Editing a minibinder against an Lrp/AsnC family regulator

A phenylalanine on the target's last strand sits amid a cluster of hydrophobic side chains from the starting binder. The target is an Lrp/AsnC family transcriptional regulator from Falsirhodobacter, possibly a single domain of it, and the binder is a 93-residue miniprotein.

Target sequence: MICVFVQFRCAPGKTYEVADAIYDREVVSELYSTSGEWDLMAKVYIPEGSDVGHWLSERLFDIPHIQRTLTTMTFKAF

Starting binder: SARNYPARFELTDEDDDDFDPENFASPPSMSLLKDGRIRLRFPKGEVEFSLEEFEKALAEKAKKPGEIKSFKIGGYTWKVKREENELLIKIRR

The two are predicted to dock like this:
């Protein structure tokens, strides 16, 4: 498995609806509300044999009211 | 103890210590292969590497924040700079 961070920008007033839908998908390890450019941040473990963008799109990115996403690979370091 | 750091990548032909943030603006596409290797796709090429080997090299060689560490994995030279909250990673053939 690999750990990625996924940040979401939601339509105005829709952040709670998006967060509830994300929880219902049961695919994220952790989900946080954030301030600034992004509204939500998720920690997601991706299984072996996966294209990261495709795996997320099939499971998360079809949720209504998501306007933008940013997926960032993470590594253990230091 | 180790923690997970978000990383930005550049595939480059240059052997220098220039970590201008402008060079990291376009993330590659990413796959995790069935054998545990990572594949990064850039406009000008593909890079494959072992996640286990890479994280081990970071633990052994990139011990101080702010330092630039260099090592060789998968036939590439890697230069990694730790910023406060992220890694900037240059990859050269």

That phenylalanine is target F75. The binder's first strand pairs with the backbone of target M73, F75 and A77, while its second strand hydrogen-bonds to target G49, S50 and V52. All structures and binding effects here are computed predictions, not laboratory measurements. Each round edits the running best, initially the starting binder, and only edits that score above it are carried forward.

What happens with L33->I, on the second strand, where the leucine only grazes target E48 and G49?

Result: The variant scores below the running best and has no reliable pose. Such faint contacts do not explain the drop.

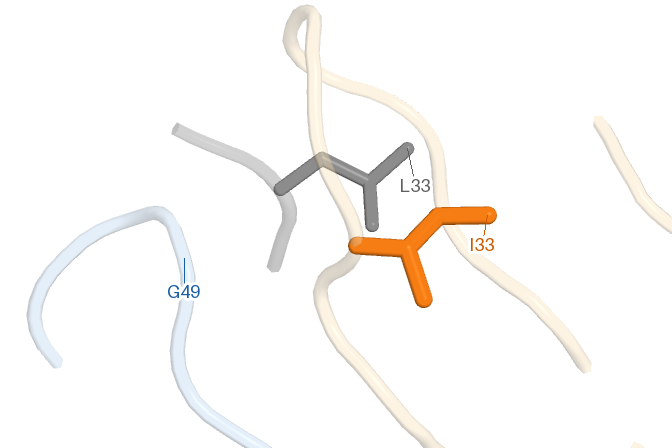
L33->I near target G49, with the old side chain gray, the new one orange and the target blue. Each close-up shows one of several predicted models, with close polar atoms joined by dashes; the discussion ignores those that don't recur across predictions.

Binder A7, on the first strand, pairs with the backbone of target M73 and rests against F75. How does the larger side chain of A7->L fare?

Result: Predicted binding is much weaker, and the binder cannot be placed with confidence. There is probably too little room for leucine where the strands meet.

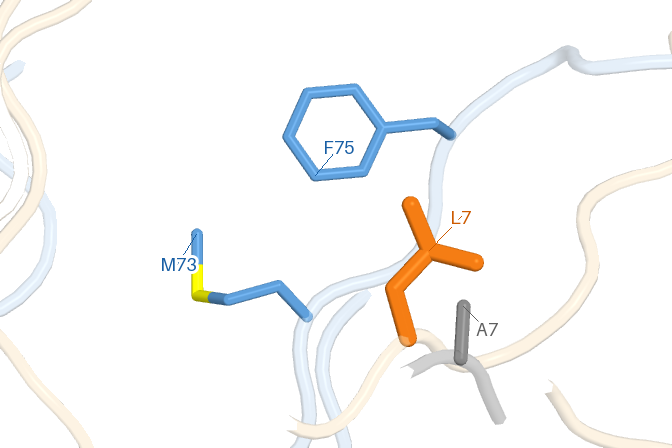
A7->L beside target M73 and F75.

On the seventh strand, binder I89 also touches target F75. What does I89->V do by removing one carbon?

Result: It scores about level and is not kept. Valine has no lasting target contact, which suggests that this particular touch on F75 is dispensable.

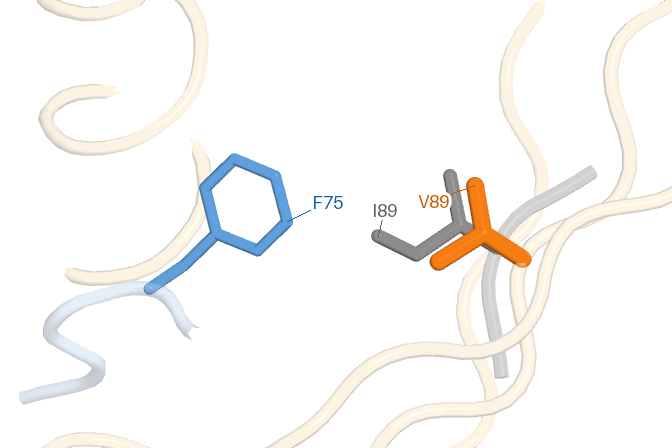
I89->V with target F75.

What of S1->D, which puts an acid at the binder's N-terminus, where serine brushes target F78?

Result: The edit is predicted to be tolerated, without gain. The aspartate makes only glancing contact with target Y45 and K76.

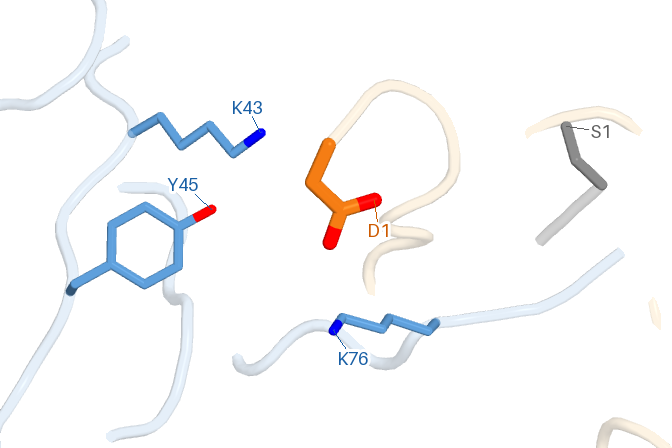
S1->D with target K43, Y45 and K76, the old binder overlaid on the new pose.

Binder L40, on the third strand, just reaches target M73. How does L40->R compare?

Result: It scores far below the running best, with no dependable pose. A likely cause is the cost of placing a charge in hydrophobic surroundings, whether at the interface or within the binder.

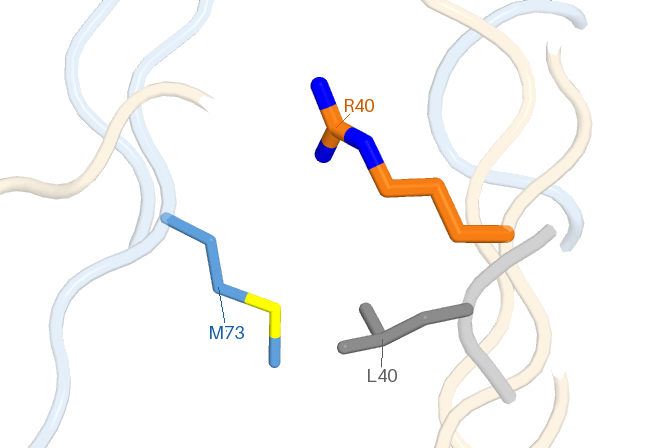
L40->R near target M73.

In the first strand, binder P6 lies against target F5 and T72. What follows from P6->F?

Result: Predicted binding is weaker, and the pose is uncertain. Proline's compact ring and restricted backbone may suit this spot in a way that a large aromatic does not.

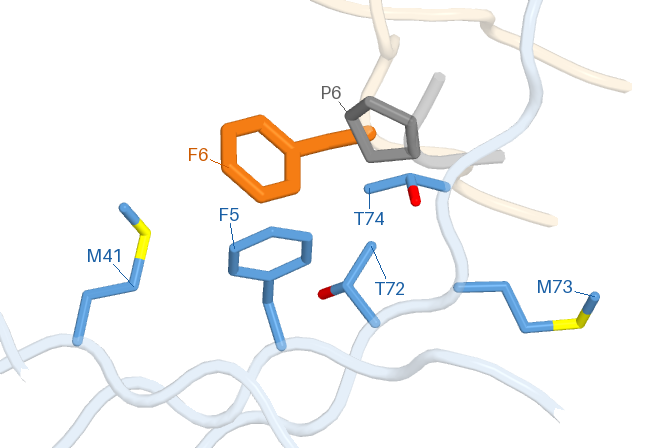
P6->F among target F5, M41, T72, M73 and T74.

Binder S31, on the second strand, hydrogen-bonds to target D51. Does S31->Y change the prediction?

Result: Hardly, so serine stays. Tyrosine leans on target D51 in place of the hydrogen bond, binder L32 trades target M1 and E48 for I46 and V52, and binder L51 reaches target I2. The gains and losses may cancel.

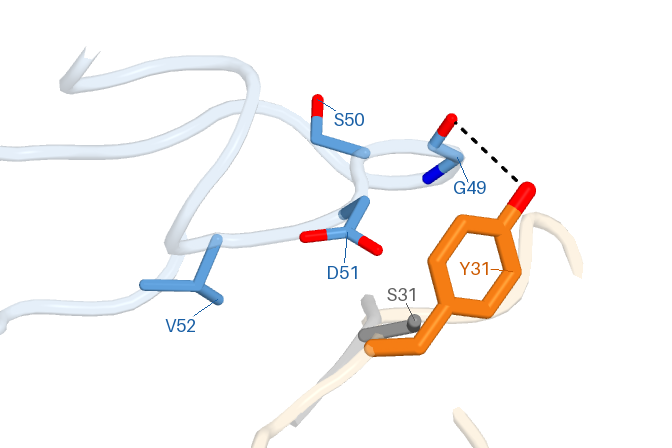
S31->Y with target G49, S50, D51 and V52.

In the first helix, binder L51 sits against target F75. What does a positive charge do there, with L51->K?

Result: The variant scores above the running best and replaces it. Lysine retains target F75, adds I2 and hydrogen-bonds to the backbone of T74. Its carbon chain plausibly stands in for leucine while its amine finds a polar partner.

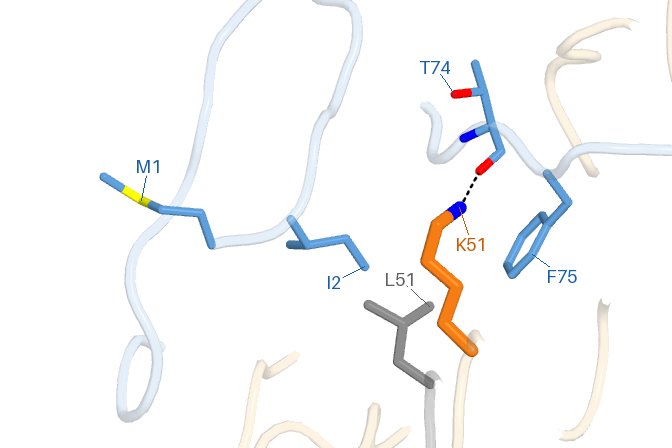
L51->K with target M1, I2, T74 and F75.

How do R3->K, D18->S and I73->L fare together? Binder R3, on the first strand, pairs with the backbone of target A77, while binder D18 in a loop and I73 on the fifth strand have no regular target contact.

Result: The combination is predicted to be advantageous, and all three edits join K51 in the running best. K3 keeps the backbone pairing and the others remain off the interface, so the contacts neither explain the gain nor single out an edit.

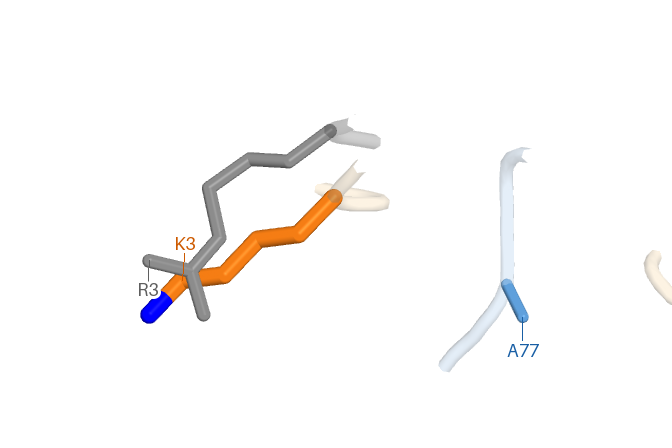
R3->K beside target A77.

In this running best, binder P6 contacts target T72. What does P6->K bring?

Result: Predicted binding is far weaker. Lysine still touches target T72, though binder L32 loses target M1. As with phenylalanine, the loss of proline's shape and rigidity may be responsible.

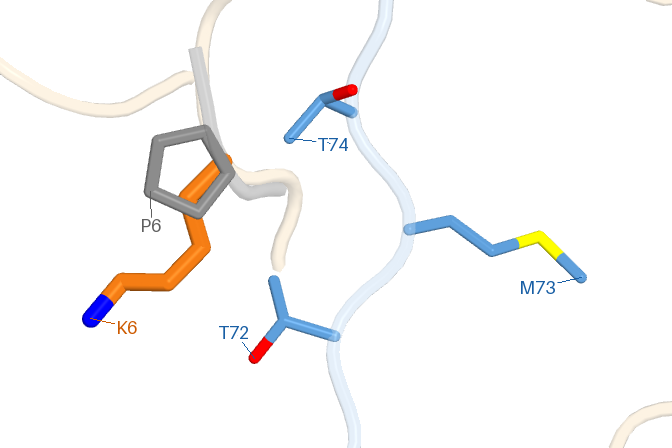
P6->K with target T72, M73 and T74.

Binder P28, on the second strand, makes no sustained contact with the target. What is the effect of P28->E?

Result: Predicted binding is stronger, and E28 is carried forward. The glutamate has no steady target partner either. Elsewhere, binder N4, P6 and L40 gain contact with target C3, F5 and M73 respectively, while binder K51 loses target T74 and F75. The benefit seems indirect, perhaps from letting the strand settle differently.

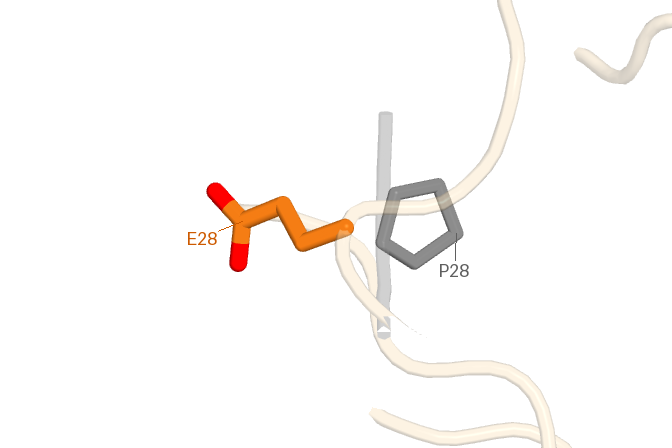
P28->E, with no target residue near enough to draw.

Binder I38, on the third strand, nestles against target I2, M73 and F75, whereas binder S50 on the fourth strand and A62 in a loop have no steady target partners. What comes of I38->L, S50->N and A62->L?

Result: The set scores below the running best. L38 keeps the same partners, N50 has none and L62 skims target F78. Binder F9, S31 and K51 gain contacts, but binder L40 loses target M73 and binder L87 loses target F75. No single edit can be blamed.

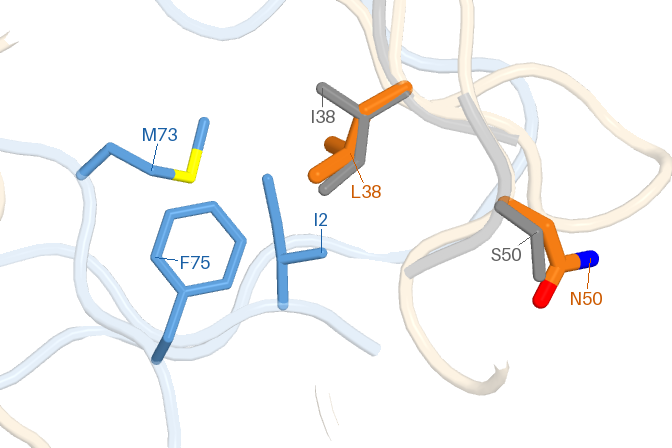
I38->L and S50->N with target I2, M73 and F75.

Binder M30, on the second strand, pairs with the backbone of target V52 and lays its side chain against V52, T71 and M73. How does M30->T do?

Result: The edit is predicted to be very damaging. Threonine keeps target V52 and M73 but loses T71, and binder L87 leaves target F75. A polar, beta-branched side chain may fit this largely hydrophobic patch poorly.

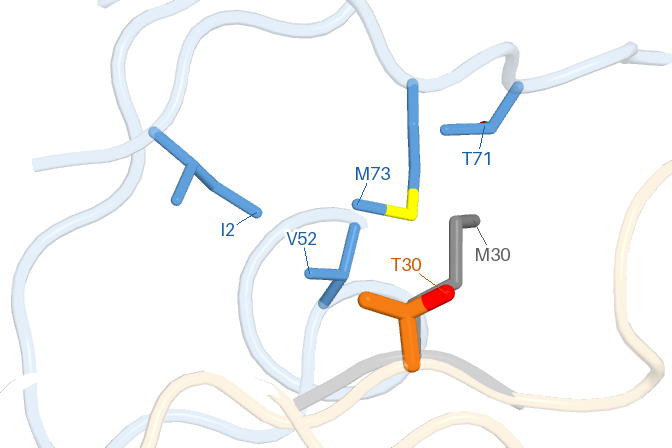
M30->T with target I2, V52, T71 and M73.

And M30->W, which offers a large ring where methionine meets target V52, T71 and M73?

Result: This too scores far below the running best. Tryptophan touches target T71, T72 and M73 and hydrogen-bonds to the T71 backbone, but the pairing with target V52 disappears, as does that between binder A7 and target M73. Its bulk probably pries both binder strands away, and the contacts regained by binder K51 do not compensate.

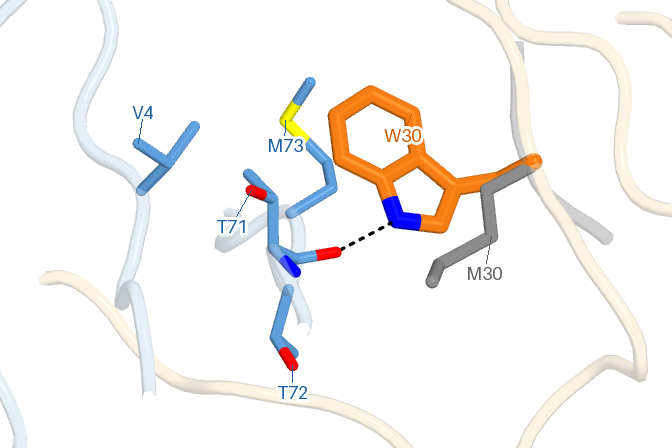
M30->W with target V4, T71, T72 and M73, the old binder overlaid on the new pose.

What does I38->M do on its own, where isoleucine meets target I2, M73 and F75?

Result: Predicted binding is much weaker. Methionine holds target I2 and M73 but gives up F75, although binder K51 regains that ring. Isoleucine's stiff, beta-branched shape may support both the strand and its packing.

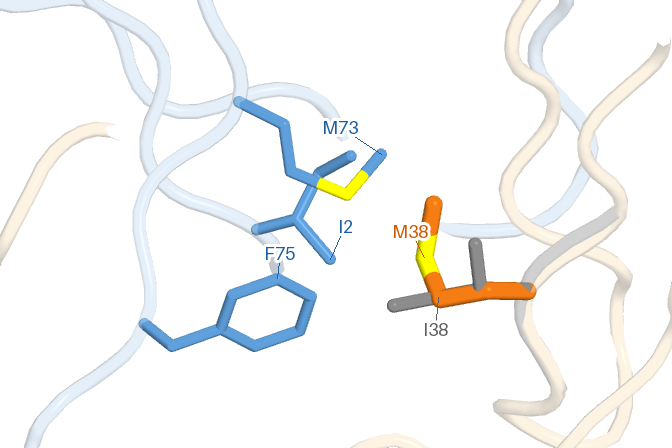
I38->M with target I2, M73 and F75.

What about D20->N, S29->G and M30->A together? Binder D20 is in a loop without steady target contact, binder S29 on the second strand grazes target D51, and binder M30 meets target V52, T71 and M73.

Result: The trio scores about the same as the running best and is not kept. A30 preserves the backbone pairing and touches target V52 and M73, while N20 and G29 have no lasting contacts. Target D51 gains a salt bridge from binder R41 and a hydrogen bond from binder S31, and binder A62 reaches target F78, though some packing on target M73 and F75 is lost. Methionine is thus replaceable in this setting, either because alanine fits unobtrusively or because the other edits compensate.

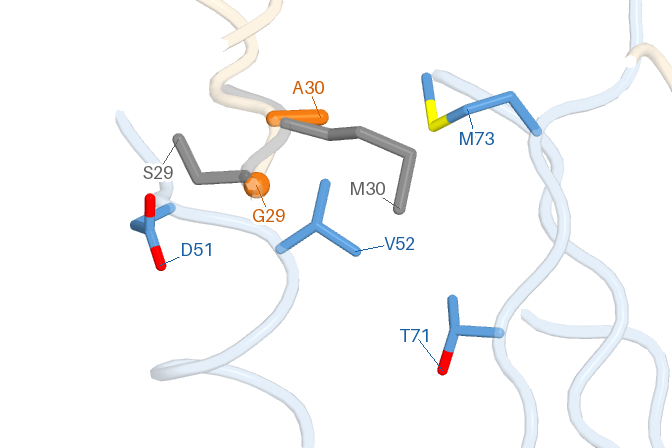
M30->A and S29->G with target D51, V52, T71 and M73.

Binder A2, in the N-terminal loop, rests on target F78. What does A2->R do?

Result: It scores far below the running best and yields no trustworthy pose. A long, charged side chain may be hard to accommodate against that aromatic ring.

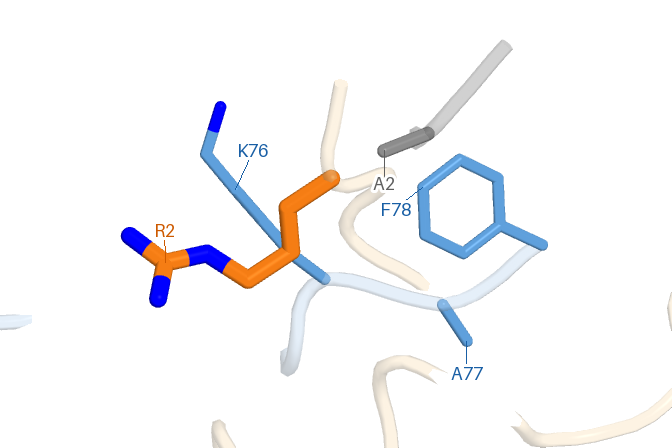
A2->R with target K76, A77 and F78, the variant overlaid on the earlier design's pose.

How do P6->D, I38->Y and F49->W fare together? Binder P6 touches target F5 and T72, binder I38 touches target I2, M73 and F75, and binder F49 on the fourth strand meets target F75.

Result: The set is predicted to be severely damaging, and no pose is reliable. Losing the proline and crowding target F75 with larger rings are both plausible causes, but they cannot be separated.

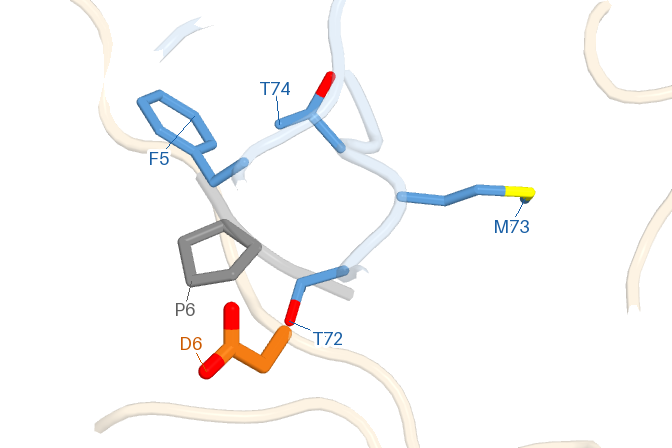
P6->D with target F5, T72, M73 and T74.

Binder L58, in the first helix, lightly contacts target F75, K76 and A77. What happens with L58->Q?

Result: Predicted binding is weaker. Glutamine hydrogen-bonds to the backbone of target K76, but binder N4 loses target C3 and binder L87 loses target F75. The new bond apparently does not repay the disturbed packing.

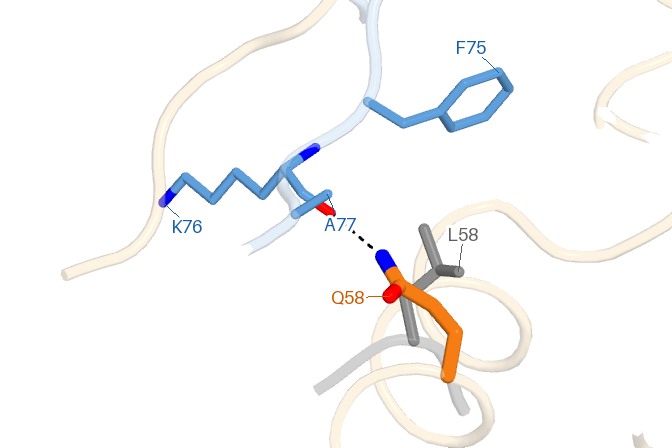
L58->Q with target F75, K76 and A77.

The overall best carries R3->K, D18->S, P28->E, L51->K and I73->L. It scores far above the start, and its interface is predicted with confidence.

Final binder: SAKNYPARFELTDEDDDSFDPENFASPESMSLLKDGRIRLRFPKGEVEFSKEEFEKALAEKAKKPGEIKSFKLGGYTWKVKREENELLIKIRR

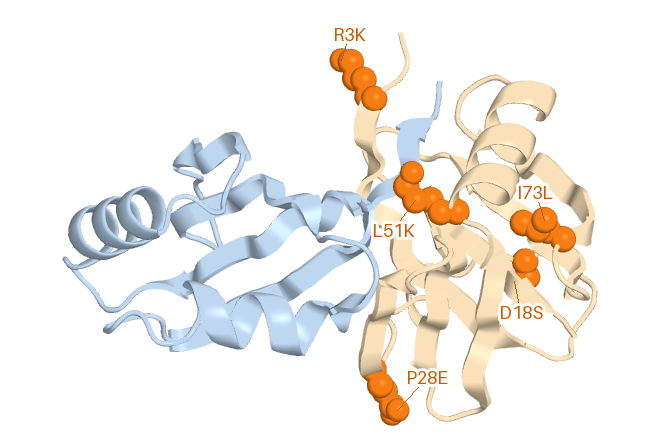
The final complex, with the target pale blue, the binder pale orange and the side chains that differ from the start as orange spheres.

What, then, does this target want? The predictions favor backbone pairing along two stretches: binder K3, Y5 and A7 with target A77, F75 and M73, and binder M30 and L32 with target V52, G49 and S50. They also favor a hydrophobic cover over target I2, M73 and F75, supplied by binder F9, L32, I38, L40, F49, F54, L87 and I89, of which I89 can shrink to valine.

On the binder, they prefer small alanines at 2 and 7, proline at 6, isoleucine at 38 and leucine at 33, 40 and 58. Position 30 suits methionine, with alanine tolerated in the one combination tried. Charge is favored as lysine at 51 and as glutamate in place of proline at 28, while positions 1 and 31 allow some variation.

The predictions argue against extra bulk at 2 or 7, arginine at 40, threonine or tryptophan at 30, methionine at 38, glutamine at 58 and the replacements tried for P6. In these models, a new side-chain hydrogen bond is a poor trade when it comes with disrupted strand pairing or looser hydrophobic packing.